# Mutations in a minibinder directed at a DjlA N-terminal domain protein

The target was a bacterial co-chaperone DjlA N-terminal domain-containing protein. Its site spanned helices and loops, where tyrosines and histidines lay among charged side chains.

Target sequence: MIKSLKTYLDNFLQESPDNDVSNKNKIELATAVLMIEISLADENIGDSEYKIIKNIFLEQFHLDEAEIDELISLAENEVDHAVSLHEFSETINNELSAKEKVKIIENLWRVAYADTYLHKYEEYYIRKIADLLHVSHSDYIKTKLKAEKLIE

Starting sequence of the 93-residue minibinder: SIAALIAPRVATYLKGFRKRAKKREGDGDYEAVLAEAKRDGQQIRALKRLVRKNIDKMSPAESEALLYAALDDLIDAEEEIYLTRERIKKERQ

Structure prediction before any mutation:
Amino acid sequence: MIKSLKTYLDNFLQESPDNDVSNKNKIELATAVLMIEISLADENIGDSEYKIIKNIFLEQFHLDEAEIDELISLAENEVDHAVSLHEFSETINNELSAKEKVKIIENLWRVAYADTYLHKYEEYYIRKIADLLHVSHSDYIKTKLKAEKLIE
Amino acid sequence: SIAALIAPRVATYLKGFRKRAKKREGDGDYEAVLAEAKRDGQQIRALKRLVRKNIDKMSPAESEALLYAALDDLIDAEEEIYLTRERIKKERQ
Repeated sequence: MIKSLKTYLDNFLQESPDNDVSNKNKIELATAVLMIEISLADENIGDSEYKIIKNIFLEQFHLDEAEIDELISLAENEVDHAVSLHEFSETINNELSAKEKVKIIENLWRVAYADTYLHKYEEYYIRKIADLLHVSHSDYIKTKLKAEKLIE
Repeated sequence: SIAALIAPRVATYLKGFRKRAKKREGDGDYEAVLAEAKRDGQQIRALKRLVRKNIDKMSPAESEALLYAALDDLIDAEEEIYLTRERIKKERQ
């Protein structure tokens, strides 16, 4: 039925009611989808990486365990094409506001800094995603600095 | 330097990819086009993994910049594959 992470995101963003609770869920789902793609799209999900991402989303976002497991399973079972950041960005740009996209970037930094170490690869991809979502350089810098201050 | 080995391999592959992508634009053999695009997608994914593994190990800023540029080009190549799939989906309707 649903065979890809892209289709799951499309369905969720297009069918959800547009209110404060629904918008928060959309932002959190988009964050999870993008972070799974950044961290796990090239390899099978490792046990330690899976636990870290899952715990972050369970503790800091309004996603339940079954939802996270489904998203990861969809990403692992996508066998037939390279999934581009352009595909995800196009969906997000069509369905979410500029303010919501800044919130996604803020959340990506929070996830990336959750174990107090930022990998160069993750920083690169967050920068690339911000460009594709048309997040201003000012907002990109502000969200990054905010996440850096949370690390002690 | 390892970046001096990887970046040319990515550049060489992408020269061939761009020629194939251009030929695919007008090609009506959809099954052959999709099969070729799938093989290119698989190779691009493998090259992205190679670049990723080496970016985290790099110290010199120049070597790092070469690998990020290669990664940008690989991501752009994935967009061309996506557009090819969308074109074929639209034309089959």

All structures were computed, and each effect came from comparing modelled interfaces rather than from measurement. Each step mutated the parent, meaning the best design so far. Residues belong to the binder unless assigned to the target.

## Step 1: p.Ile75Phe and p.Glu86Lys

Given p.Ile75Phe and p.Glu86Lys in helix 3, the variant was expected to surpass the starting design in binding. The pose shifted, and Phe75 retained isoleucine's contacts with target Tyr124 and Lys128, though not Tyr125. Lys86 formed a salt bridge to target Glu90, which glutamate could not offer. Both mutations were carried forward, their separate contributions unresolved.

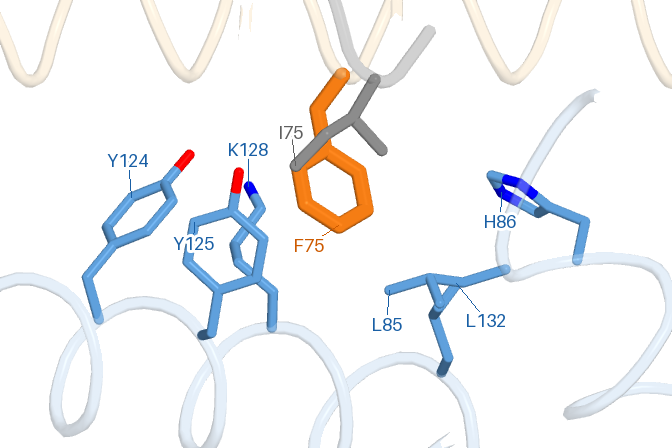
p.Ile75Phe (old side chain gray, new orange) with target Tyr124, Tyr125 and Lys128 (blue). Each close-up shows one of several predicted models, with close polar atoms joined by dashes; the text goes by what most predictions agree on, which may be fewer bonds.

## Step 2: p.Arg52Asn and p.Leu71Asp

The prediction for p.Arg52Asn (helix 2) with p.Leu71Asp (helix 3) was that binding went sharply down. Arg52 had engaged target Glu37 and Tyr121, and Leu71 had rested against target Tyr124. The variant could not be placed reliably, perhaps because burying a carboxylate against an aromatic ring was costly. The parent stayed.

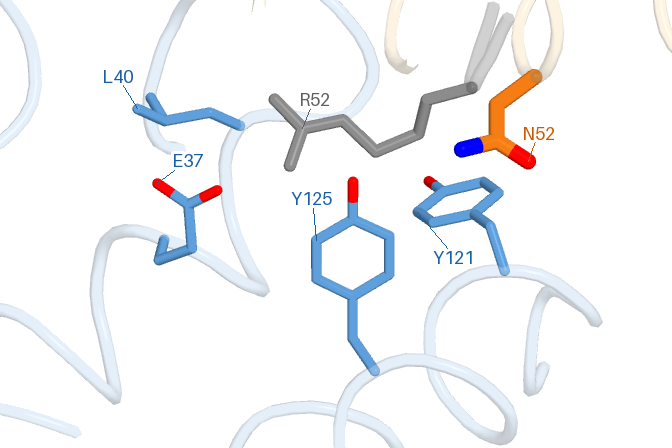
p.Arg52Asn overlaid on the parent's pose, with target Glu37 and Tyr121.

## Step 3: p.Glu78Phe and p.Glu79Asn

The modelled consequence of p.Glu78Phe and p.Glu79Asn in helix 3 was greatly weakened binding. The glutamates had touched target Ser84 and His86, respectively. Without a dependable model of the new complex, the cause remained unclear, and both mutations were dropped.

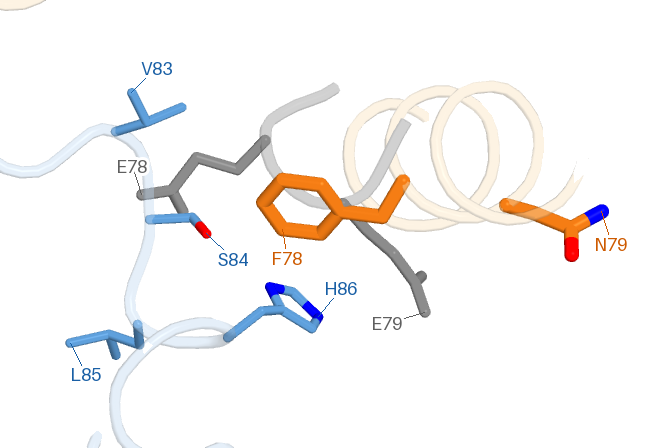
p.Glu78Phe and p.Glu79Asn overlaid on the parent's pose, with target Ser84 and His86.

## Step 4: p.Lys38Glu and p.Ile81Tyr

Together, p.Lys38Glu (helix 2) and p.Ile81Tyr (helix 3) seemed not to matter for predicted binding. In a shifted pose, position 38 left target Val83 and brought a like charge near target Asp80. Tyr81 leaned on that valine, which isoleucine had only grazed, and hydrogen-bonded to the aspartate. Gain and repulsion may have cancelled; neither mutation was kept.

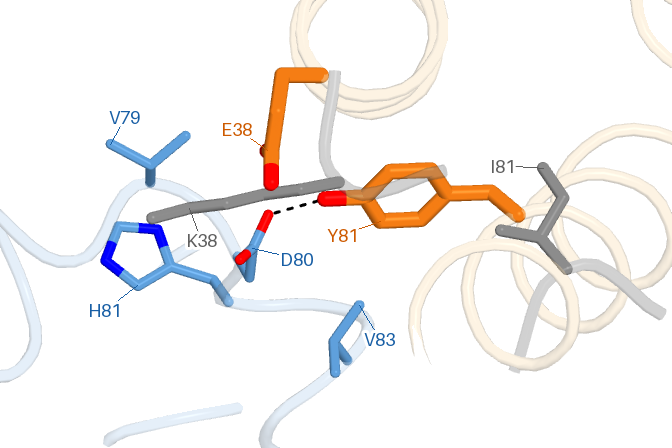
p.Ile81Tyr and p.Lys38Glu with target Asp80 and Val83.

## Step 5: p.Lys38Gln

Upon p.Lys38Gln, the complex was predicted to form about as readily. Contact with target Val83 gave way to a hydrogen bond to the backbone of target His81, apparently an even exchange. Lys38 stayed.

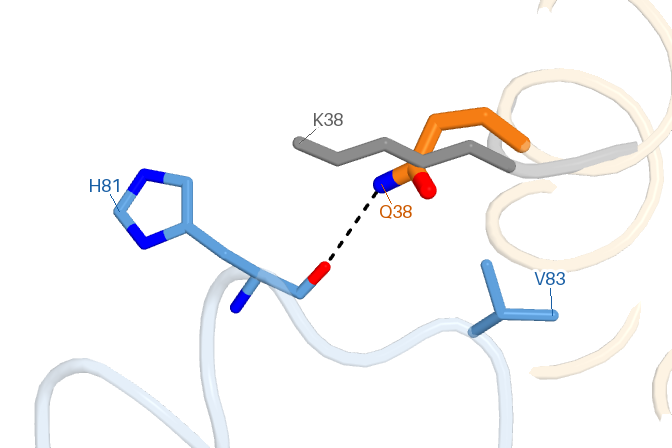
p.Lys38Gln with target His81 and Val83.

## Step 6: p.Arg52Ile and p.Tyr68Val

Given p.Arg52Ile and p.Tyr68Val, the variant was expected to roughly equal the parent in binding. Ile52 lacked arginine's bonds to target Glu37 but lay against target Tyr121 and Tyr125. Val68, in helix 3, lost the hydrogen bond to the target Lys120 backbone yet still touched target Tyr124. Nonpolar contact and a new salt bridge from Lys48 to target Glu37 may have compensated. The parent was retained.

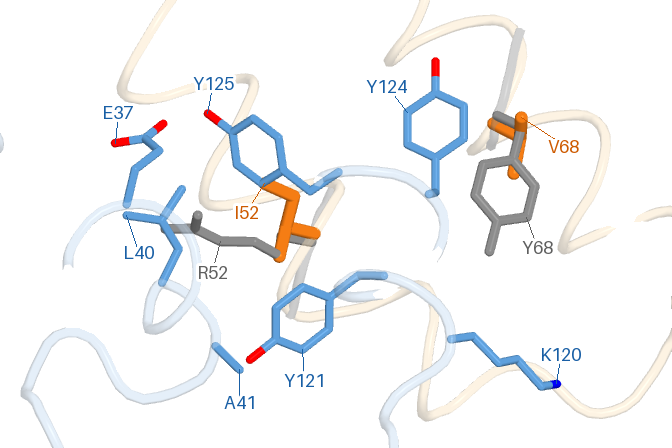
p.Arg52Ile and p.Tyr68Val with target Glu37, Tyr121, Tyr124 and Tyr125.

## Step 7: p.Tyr68Arg

The call for p.Tyr68Arg was that predicted binding stayed flat. Arginine gave up tyrosine's contacts with target Lys120 and Tyr124 and approached the positive charge of target Arg127. The pose shifted, and rearranged helix 2 contacts possibly offset these costs. Tyr68 remained.

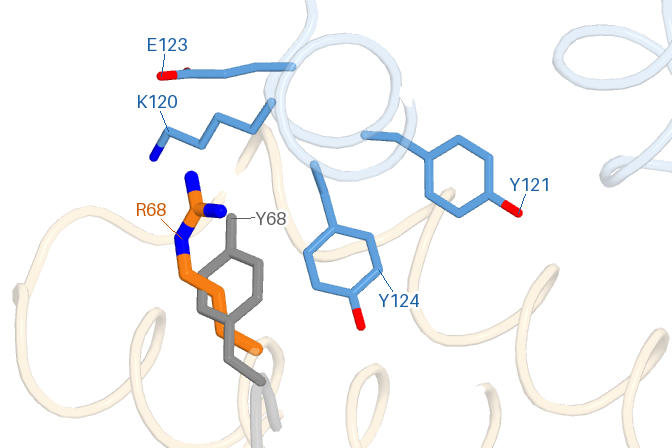
p.Tyr68Arg with target Lys120, Glu123 and Tyr124.

## Step 8: p.Asp56Ser and p.Tyr82Asn

The computed consequence of p.Asp56Ser (helix 2) and p.Tyr82Asn (helix 3) was much weaker binding. Asp56 had hydrogen-bonded to target His119, while Tyr82 had covered target Ser84, His86 and Glu87 and bonded to target Glu90. The shorter replacements may have lacked the reach, although no trustworthy pose emerged. Both were discarded.

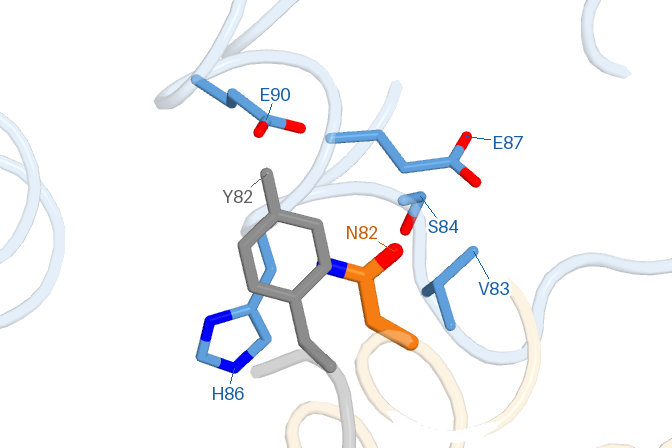
p.Tyr82Asn with target Ser84, His86, Glu87 and Glu90.

## Step 9: p.Phe75Thr

On its own, p.Phe75Thr seemed to hurt predicted binding severely. The phenyl ring had lain against target Tyr124 and Lys128, whereas threonine left the binder's placement uncertain. This suggested a need for nonpolar bulk, and Phe75 stayed.

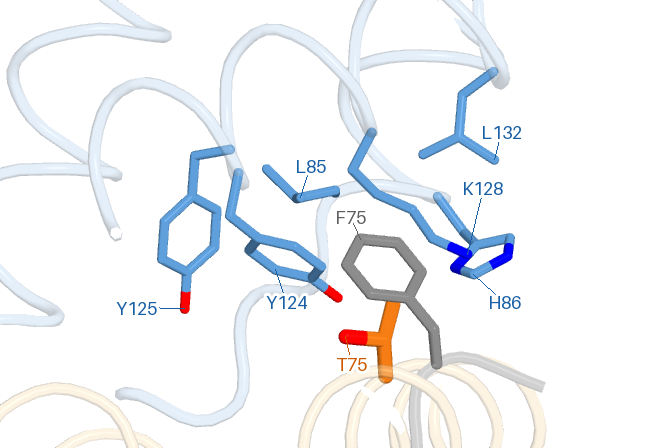
p.Phe75Thr with target Tyr124, Lys128 and Leu132.

## Step 10: p.Val51Ile

Upon p.Val51Ile in helix 2, the complex was predicted to form far more readily. Neither side chain touched the target consistently, so direct contacts did not explain the gain. The extra methylene may have adjusted the binder's internal packing: the pose shifted, and Arg45, Lys48 and Arg49 gained contacts with target His81, Tyr125 and Asp42, respectively, while some others were lost. Ile51 was carried forward.

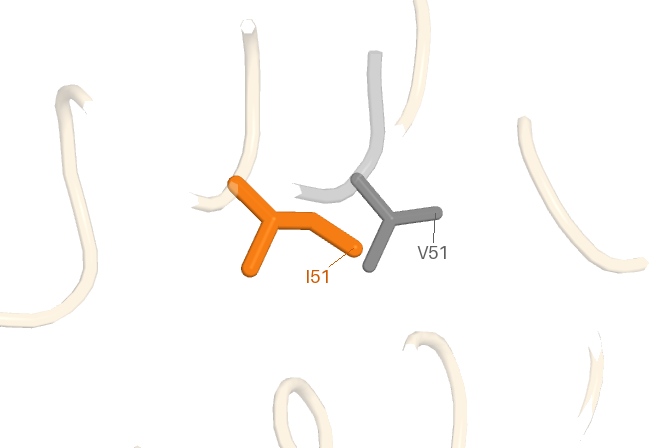
p.Val51Ile, with no target residue near enough to draw.

## Step 11: p.Ile55Glu and p.Phe75Ile

Given p.Ile55Glu (helix 2) and p.Phe75Ile, the variant was expected to fall far short of the parent in binding. Ile55 had contacted target Lys120, and Phe75 had nestled among target His86, Tyr125, Lys128 and Leu132. No reliable pose resulted. The starting design had accommodated Ile75, which cast suspicion on Glu55 without isolating it. Neither mutation was kept.

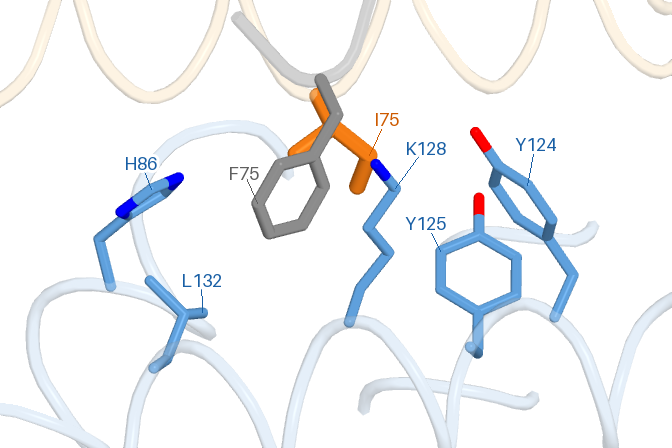
p.Phe75Ile with target His86, Tyr125, Lys128 and Leu132.

## Step 12: p.Lys48Val

For p.Lys48Val in helix 2, the call was that computed binding went down. Lysine had hydrogen-bonded to target Tyr125, whereas valine, probably too short, made no lasting contact. Ile55 also lost its hold on target Lys120. Lys48 was retained.

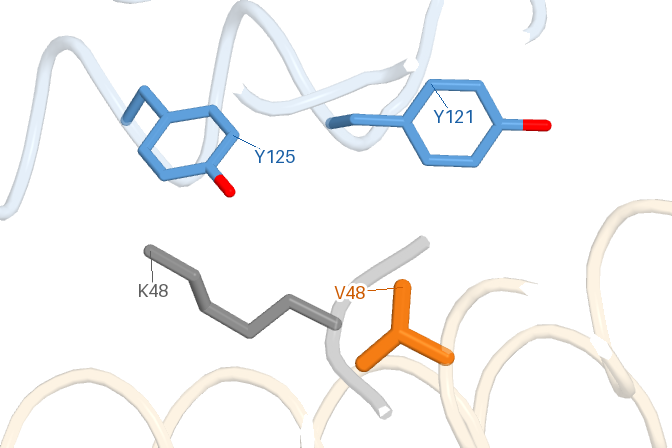
p.Lys48Val with target Tyr121 and Tyr125.

## Step 13: p.Lys53His

The predicted consequence of p.Lys53His in helix 2 was preserved binding. Lysine had only brushed target Asp42, and histidine found no stable partner, consistent with a peripheral position. The parent stayed.

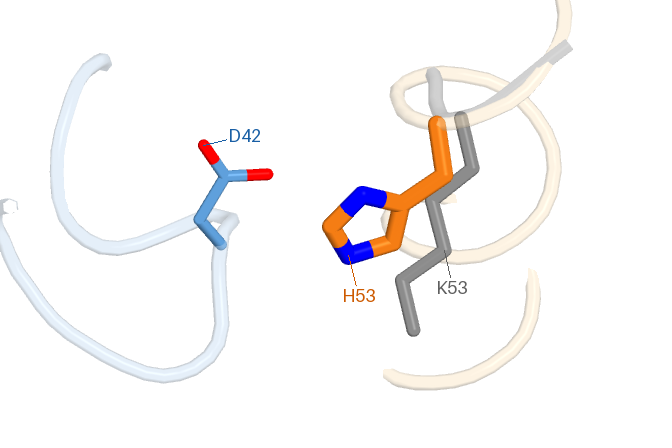
p.Lys53His with target Asp42.

## Step 14: p.Glu79Arg and p.Lys89Glu

Together, p.Glu79Arg and p.Lys89Glu in helix 3 seemed to help modelled binding. Arg79 touched target His86 as glutamate had, and position 89 stayed off the interface. Elsewhere, Arg85 gained a salt bridge to target Glu87, while Lys48 lost its hydrogen bond to target Tyr125. The redistributed charge may have suited the target's nearby glutamates, but neither mutation could be credited alone. Both were carried forward.

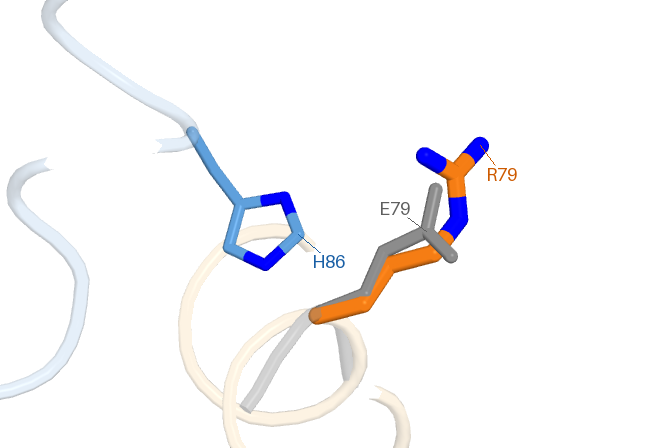
p.Glu79Arg with target His86.

## Step 15: p.Asp56Lys and p.Lys86His

Upon p.Asp56Lys and p.Lys86His, the complex was predicted to form less readily. In a shifted pose, Lys56 exchanged aspartate's hydrogen bonds to target His119 and Lys120 for a salt bridge to target Glu122 and contact with target Tyr121. Binder His86 lacked lysine's bridge to target Glu90. The losses apparently outweighed the gains, and both mutations were dropped.

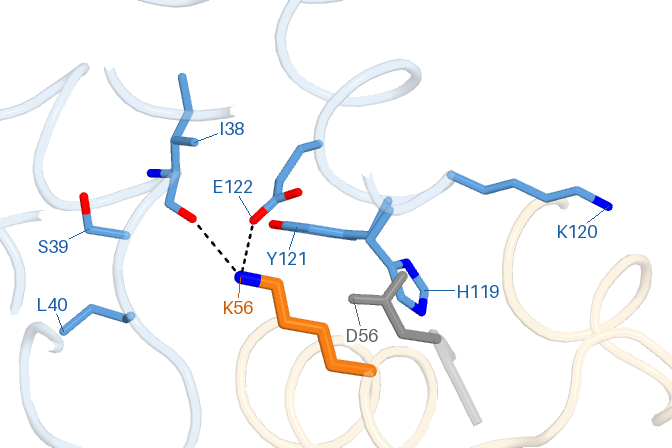
p.Asp56Lys with target His119, Lys120, Tyr121 and Glu122.

## Step 16: p.Lys48Phe and p.Arg79Glu

Given p.Lys48Phe and p.Arg79Glu, the variant was expected to bind far less well than the parent. As the pose shifted, position 48 moved from target Leu40 and Tyr125 to target Ala41 and Tyr121, and Arg52 released target Ser39. Glu79 still touched target His86. The rigid ring, the charge reversal or both could have been responsible; neither was kept.

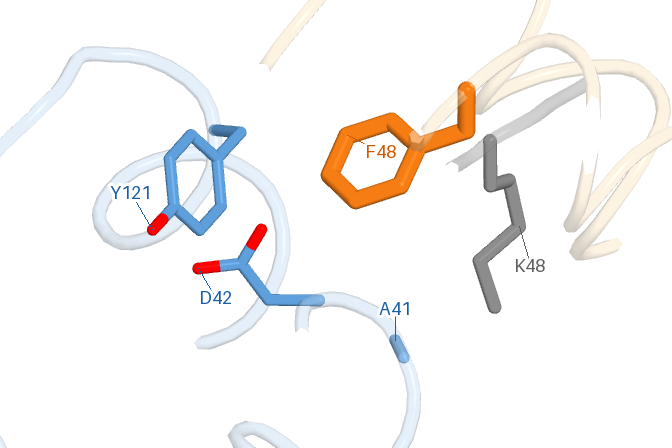
p.Lys48Phe with target Ala41 and Tyr121, the parent overlaid on the new pose.

## Step 17: p.Lys48Leu and p.Tyr82His

The prediction for p.Lys48Leu with p.Tyr82His was that binding went steeply down. Leu48 lost lysine's contacts with target Leu40 and Tyr125. His82 preserved tyrosine's interactions with target His86, Glu87 and Glu90, but not target Val83. Arg52 again parted from target Ser39, hinting that Lys48 helped to seat helix 2. The parent stayed.

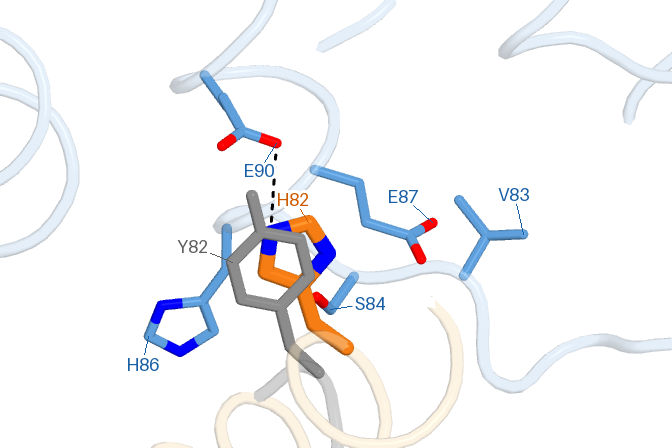
p.Tyr82His with target Val83, His86, Glu87 and Glu90.

## Step 18: p.Asp72Trp and p.Phe75Gln

The modelled consequence of p.Asp72Trp and p.Phe75Gln in helix 3 was greatly weakened binding. Asp72 had hydrogen-bonded to target Tyr124 and paired with target Lys128, while Phe75 had met target His86, Lys128 and Leu132. No credible pose remained, plausibly because both the charge partner and the ring flanking that lysine were gone. Both mutations were discarded.

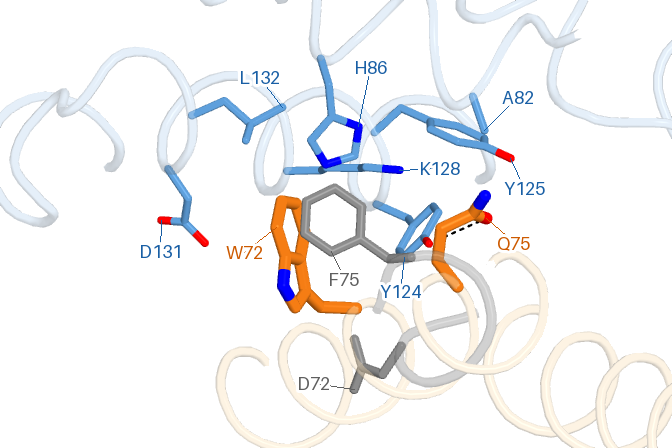
p.Phe75Gln and p.Asp72Trp with target His86, Tyr124, Lys128 and Leu132.

## The resulting design and the target's preferences

The best design came from step 14 and carried p.Val51Ile, p.Ile75Phe, p.Glu79Arg, p.Glu86Lys and p.Lys89Glu. Its interface was modelled with confidence, and its predicted binding far exceeded that of the starting design.

Final sequence: SIAALIAPRVATYLKGFRKRAKKREGDGDYEAVLAEAKRDGQQIRALKRLIRKNIDKMSPAESEALLYAALDDLFDAEREIYLTRKRIEKERQ

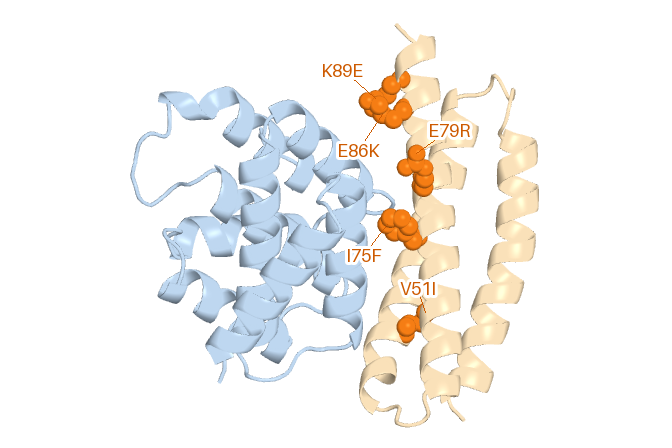
The final complex, with the target pale blue, the binder pale orange and side chains differing from the start as orange spheres.

The predictions favored a nonpolar centre on helix 3: a large hydrophobic side chain at 75, with phenylalanine against target His86, Lys128 and Leu132, and Leu71 against target Tyr121, Tyr124 and Tyr125. Around it lay an acid at 72 for target Lys128, tyrosine at 82 reaching from target Val83 to Glu90, and basic residues at 79, 85 and 86 facing target His86 and its acidic neighbours. On helix 2, they favored isoleucine at 51, apparently acting indirectly, a long lysine at 48, and Ile55 and Asp56 beside target His119 and Lys120. Of these preferences, only those at 48, 51 and 75 had support from single mutations.

Positions 38, 53, 68 and 81 tolerated the substitutions tried, and 52 accepted isoleucine in a pair. The predictions disfavored a small polar residue at 75, hydrophobic replacements for Lys48 and, on paired evidence alone, acids at 55 or 71 and smaller side chains at 82.